Sequence changes in a minibinder against an HTH iclR-type domain-containing protein

The target was an HTH iclR-type domain-containing protein from Chloroflexota.

Target sequence, possibly a single domain: MYTHIYWQAWHALDAPGQQVLLTMPLAQGGTIAQISALSGLDEPTVDNALATLAHRSLVQVGGTLTDRRYTIHRLTETFLLTEALKWQT

Starting binder sequence: PSEFEILNAKASPHGALLLAVSRKSGKMFVPLLHFDGRVNPLTGGTLSEKEWNAFRREMKRIVRRHAKELKREKDPVRANRRLIRFVYRLLNQ

A model of the two together, with the target as the first chain:
Amino acid sequence: MYTHIYWQAWHALDAPGQQVLLTMPLAQGGTIAQISALSGLDEPTVDNALATLAHRSLVQVGGTLTDRRYTIHRLTETFLLTEALKWQT
Amino acid sequence: PSEFEILNAKASPHGALLLAVSRKSGKMFVPLLHFDGRVNPLTGGTLSEKEWNAFRREMKRIVRRHAKELKREKDPVRANRRLIRFVYRLLNQ
């Protein structure tokens, strides 16, 4: 069951990583600046969080060296919307 | 005219995930809106308590205005998609 793997990855993240990942369904294709604005975290914090998320294959890096953009896979979006969001109160 | 605008949204079985902005302060925030009108802040930087309370009041009004239509939907995802449409219409006009 793939959700077990996602839960393990989710619990391994620190709070900034979880917060950035939760904004990604709304920020698909976003730059660091756009994700910073949406998450409320400063750009250095978002940059570090995205690097960790990319290393763990939770976000995908695209665009160019000067215009980096971040997306999440459909399965990751589904996990966030159906599983992780359930416990946000 | 509402103090808030909705920039994006996603339906979840657990609520309507919104990307919202205060027209007055320009602050963006990400609330989770529930069928009963409760709002859980997920992210939002430093949105003031006054702004949060204003947003909560608008959401409760919308949910109460459309309660019968929302209760007719048995599928929570479809219900939250309908809720999102009501919020867009009433806030963004």
């Amino acid at each position: 069951m793939y959700t077990h793997i996602y839960w393990q990855a989710w619990h391994a993240l620190d709070a900034p990583g979880q917060q950035v990942l939760l904004t990604m369904p709304l920020a698909q294709g976003g730059t660091i600046a756009q994700i910073s604005a949406l998450s409320g975290l400063d750009e250095p914090t978002v940059d570090n969080a995205l690097a960790t998320l990319a290393h763990r294959s939770l976000v995908q890096v695209g665009g160019t060296l000067t215009d980096r953009r971040y997306t999440i896979h459909r399965l990751t979006e589904t996990f966030l919307l159906t599983e992780a969001l359930k416990w946000q109160t | 005219p509402s103090e808030f605008e909705i920039l994006n949204a996603k339906a979840s079985p657990h609520g309507a995930l919104l990307l919202a902005v205060s027209r007055k302060s320009g602050k963006m925030f990400v609330p989770l809106l529930h069928f009963d009108g409760r709002v859980n802040p997920l992210t939002g930087g430093t949105l003031s308590e006054k702004e949060w309370n204003a947003f909560r009041r608008e959401m409760k009004r919308i949910v109460r205005r459309h309660a019968k239509e929302l209760k007719r939907e048995k599928d929570p995802v479809r219900a939250n998609r309908r809720l999102i449409r009501f919020v867009y219409r009433l806030l963004n006009q």

All structures and effects of sequence changes were inferred from computed predictions, not measured.

The first variant swapped binder N to F at position 8 and S to L at position 12. Taken together, the swaps appeared to strongly disfavor predicted binding relative to the reference, meaning the best design so far, here the starting binder. In the first strand, N8 and S12 had packed against target L26 and L81, respectively, and hydrogen-bonded to their backbones. Neither new side chain could form such a bond, which may explain why no reliable complex emerged.

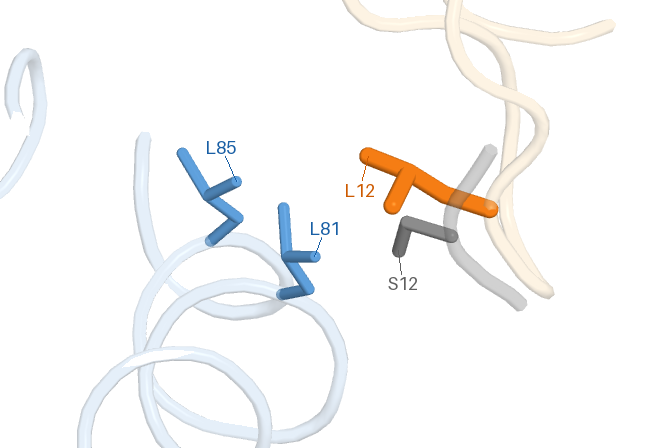
S to L at binder position 12 near target L81 and L85, with the old side chain gray, the new one orange and target residues blue. Here and below, any dashes link polar atoms that lie close in one sampled model; the text goes by what most predictions agree on, which may be fewer bonds.

With L to M at position 17 and L to P at position 42, the modelled binder bound far less favorably than the reference. Binder L17 had rested against target L26 and L85, and L42 against target Q88. The variant could not be placed with confidence. Proline may have disrupted the fourth strand, though the two swaps were not separated.

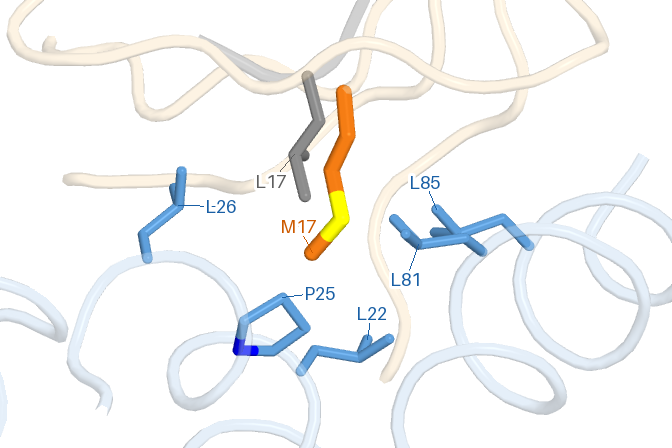
L to M at binder position 17, with target L22, P25, L26, L81 and L85.

Swapping K to R at position 10 and L to R at position 18 seemed to hurt predicted binding badly. Binder K10 had lain along target P25 and L81 and formed a salt bridge with E77, while binder L18 only grazed target L26. No dependable arrangement was found. Arginine's bulkier tip at 10, a new charge at 18, or both could have been responsible.

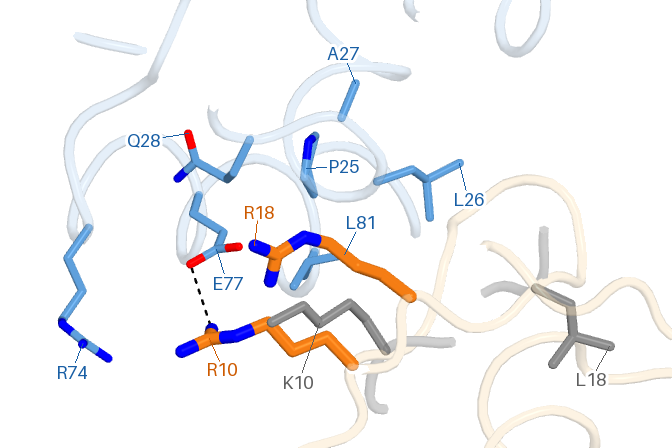
K to R at binder position 10 and L to R at 18, with target P25, L26, E77 and L81.

Introducing L to F at position 17 was predicted to leave binding about the same, so the reference stood. The ring kept leucine's contacts with target L26 and L85 and also reached P25 and L81. Additional nonpolar contact alone apparently brought little here.

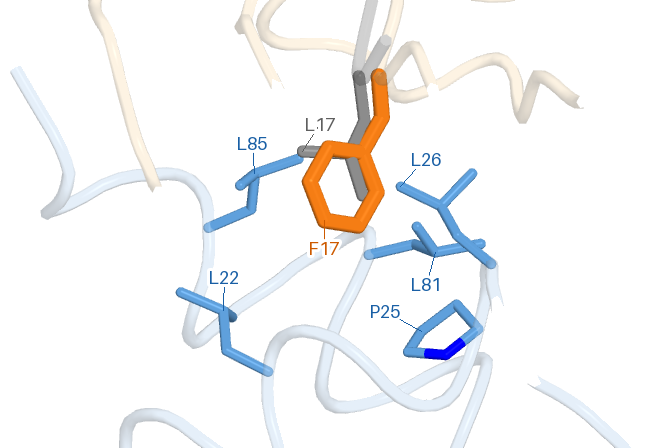
L to F at binder position 17, with target L22, P25, L26, L81 and L85.

As a pair, H to Y at position 14 and L to I at position 42 appeared to favor computed binding, and both entered the reference. Like histidine, the loop tyrosine hydrogen-bonded to the backbone of target T82 and touched T82 and K86. Binder residue 42 shifted its contact from target Q88 to L85. The larger ring or the more hydrophobic pairing may have helped, but neither swap could be credited alone.

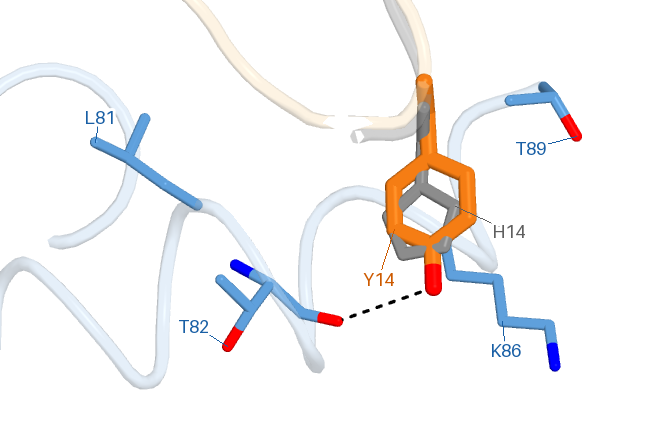
H to Y at binder position 14, with target L81, T82, K86 and T89.

In the modelled complex, the variant with L to Y at position 17 bound far more favorably than the reference and replaced it. Binder Y17 retained target L26 and L85, added L81, and hydrogen-bonded to the backbone of L22. Binder I42 also gained contact with target L22. Since phenylalanine had offered a similar ring without benefit, albeit in the starting binder, the hydroxyl's bond was the likeliest source of the gain.

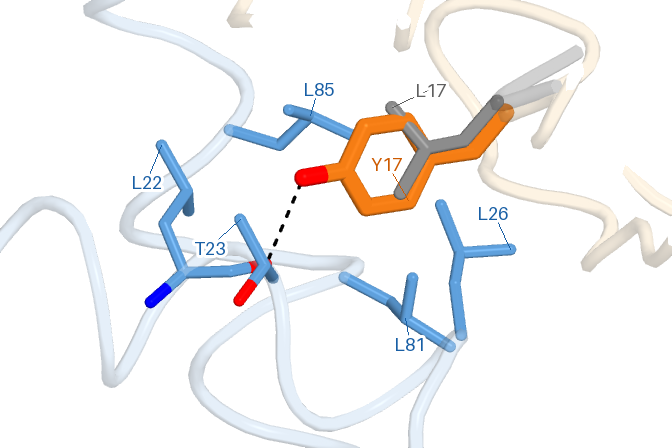
L to Y at binder position 17, with target L22, T23, L26, L81 and L85.

The swap of L to V at position 90 seemed neutral for predicted binding and was not kept. This site in the binder's second helix made no lasting target contact with either side chain, consistent with the lack of effect.

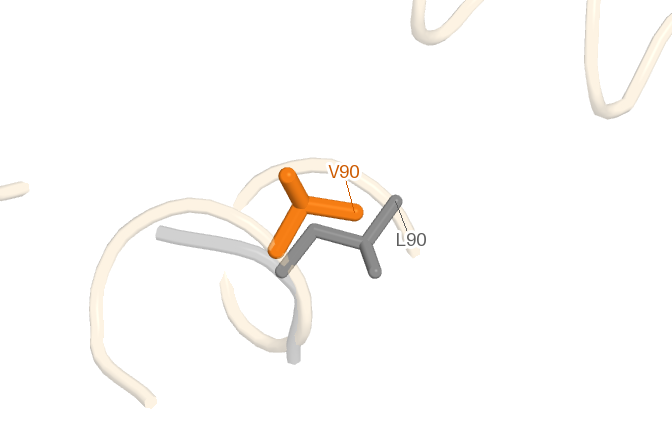
L to V at binder position 90, with no target residue close enough to draw.

Introducing F to I at position 35 was predicted to raise binding, and this variant became the reference. Neither residue at this binder loop site engaged the target steadily, and elsewhere binder I42 lost its contacts with target L22 and L85. The contacts did not explain the improvement.

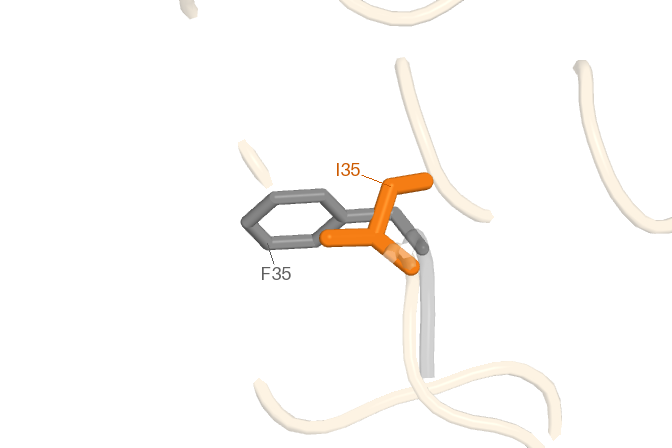
F to I at binder position 35, with no target residue within drawing range.

Taken together, M to F at position 28 and N to L at position 40 appeared to disfavor modelled binding heavily. Binder M28, in the third strand, had touched target A37, while N40, in the fourth, had bonded to the backbone of target Q88 and leaned on T89. No trustworthy complex resulted. Leucine could not supply that hydrogen bond, and a rigid ring may have fitted poorly beside A37, but their shares were unknown.

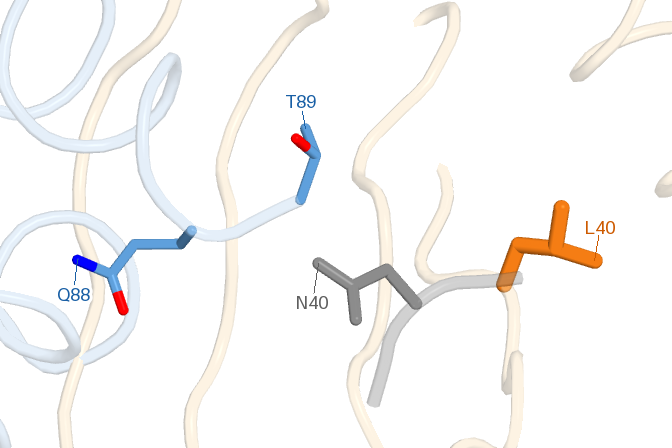
N to L at binder position 40, overlaid on the earlier design's pose, with target Q88 and T89.

In the computed complex, the variant with only S to L at position 12 bound far less favorably than the reference. Leucine touched target L81 but gave up serine's hydrogen bond to its backbone. Binder Y14 picked up a bond to that backbone and binder I42 regained target L85, yet binder N8, K10 and P13 lost their packing against target L26, L81 and T82, respectively. The larger side chain probably unseated the surrounding stretch of the binder.

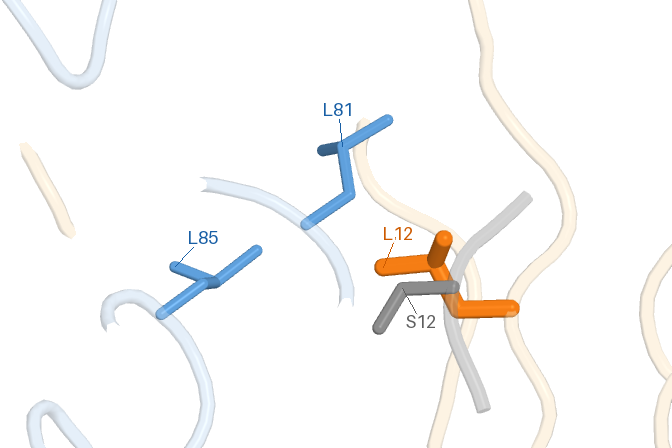
S to L at binder position 12, with target L81 and L85.

Swapping Y to T at position 17 seemed to hurt predicted binding severely. Tyrosine had bonded to the backbone of target L22 while lying among L26, L81 and L85, whereas the variant had no reliable placement. Threonine also carried a hydroxyl, but was presumably too short to reach that backbone or cover the leucines.

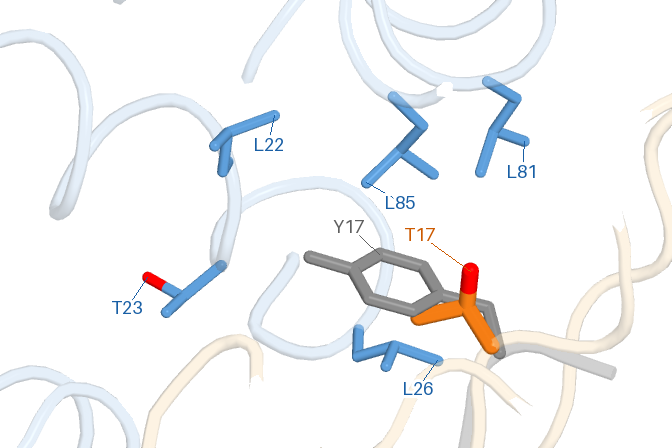
Y to T at binder position 17, with target L22, T23, L26, L81 and L85.

Introducing Y to L at position 17, a return to the starting residue, was predicted to lower binding sharply. Leucine still met target L26 and L85 but lost the L81 contact and the bond to L22. This reversal supported the inference that the site favored a ring and a far-reaching hydroxyl together.

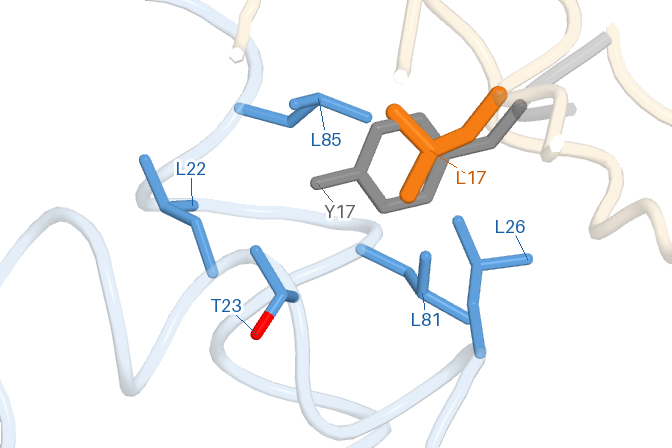
Y to L at binder position 17, with target L22, T23, L26, L81 and L85.

In combination, K to Y at position 10 and M to E at position 28 appeared to strongly disfavor predicted binding. The new contacts were too uncertain to read. Tyrosine removed the positive charge that had paired with target E77, and glutamate put a negative charge where methionine had met the nonpolar target A37. Either could have been costly.

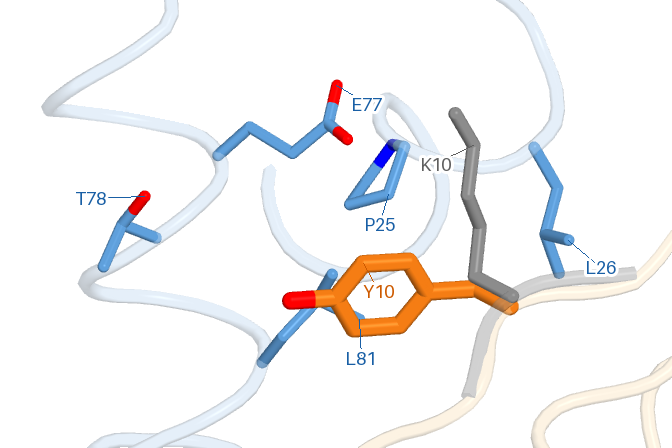
K to Y at binder position 10, overlaid on the earlier design's pose, with target P25, L26, E77, T78 and L81.

Modelled with the target, the variant with I to M at position 42 bound less favorably than the reference. Binder I42 by then rested against target Q88, and methionine did the same, so the contacts offered no explanation. Branched isoleucine may simply have suited the strand better than flexible methionine.

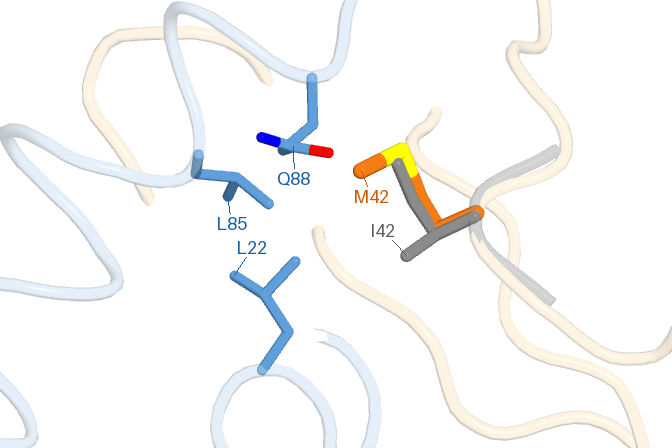
I to M at binder position 42, with target L22, L85 and Q88.

The swap of P to A at position 13 seemed to hurt computed binding greatly. Proline had sat against target T82, whereas alanine made no persistent contact, although binder I42 regained target L22. Besides providing its own contact, proline's ring may have held the loop in shape between the hydrogen-bonding binder residues S12 and Y14.

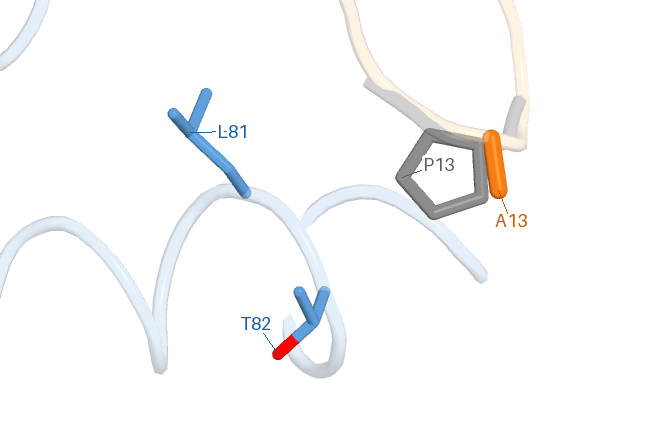
P to A at binder position 13, with target L81 and T82.

Introducing Y to G at position 14 with L to V at position 19 was predicted to lower binding steeply. Binder Y14 had engaged target T82 and K86, and L19, in the second strand, had spanned target L26 and L38. No convincing complex was obtained. Both swaps removed packing surface and glycine may have loosened the loop, but neither was tested alone.

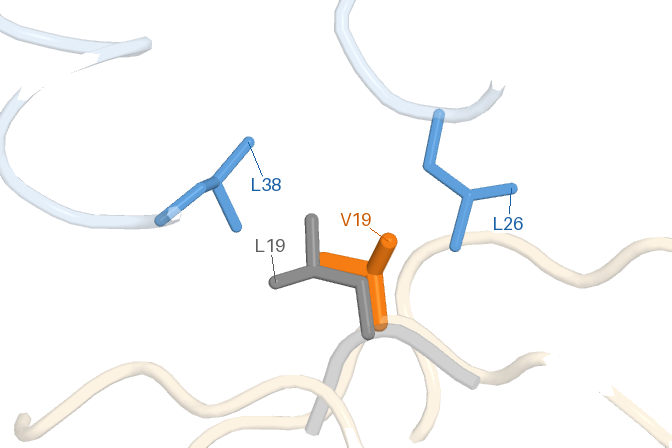
L to V at binder position 19, with target L26 and L38.

Taken on its own, K to Y at position 10 appeared to strongly disfavor predicted binding. The binder again lacked a dependable placement, so this swap was damaging even with binder M28 intact. Lysine probably suited the site because its flexible stem could follow target P25 and L81 while its charged tip reached E77, a combination tyrosine could not offer.

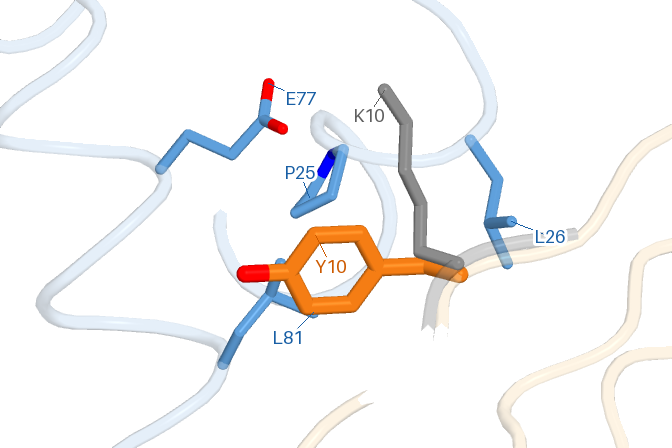
K to Y at binder position 10, overlaid on the earlier design's pose, with target P25, L26, E77 and L81.

The best design carried H to Y at position 14, L to Y at position 17, F to I at position 35 and L to I at position 42. It was predicted to bind far better than the starting binder, with a confidently modelled interface.

Final binder sequence: PSEFEILNAKASPYGAYLLAVSRKSGKMFVPLLHIDGRVNPITGGTLSEKEWNAFRREMKRIVRRHAKELKREKDPVRANRRLIRFVYRLLNQ

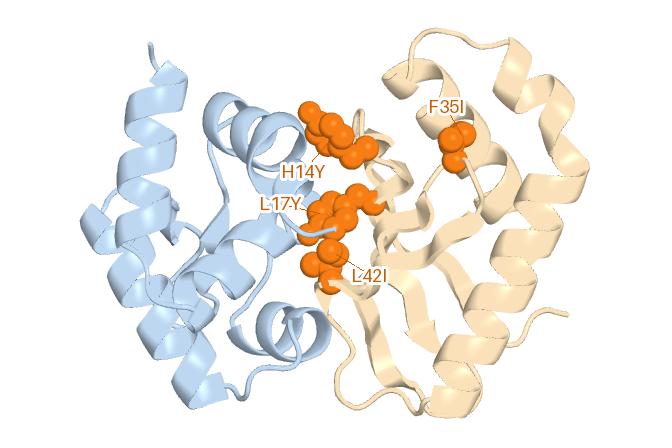
The whole final complex, with the target pale blue, the binder pale orange and side chains that differ from the start as orange spheres.

Overall, the predictions favored a binder that covered target L26, L81 and L85 with nonpolar groups while hydrogen-bonding to nearby backbone. The clearest preference was tyrosine at binder position 17, which did both and reached target L22. Single swaps also supported lysine at 10 beside target E77, a small polar serine at 12 beside target L81, proline at 13 against target T82, and isoleucine over methionine at 42. Isoleucine at 35 was favored for no evident reason, while tyrosine at 14 was supported only alongside other swaps.

The rest of the modelled interface came from polar binder N8, N40 and T43, bonded to the backbones of target L26, Q88 and L38, respectively, and from nonpolar binder L19, M28, V30 and L32, spread over target L26, A37, L38 and L85. None of these was varied alone, so keeping their chemistry was a cautious default. The predictions argued most directly against shortening binder residue 17, adding bulk at 12, trading the proline at 13 for alanine, or replacing the charge at 10 with an aromatic ring.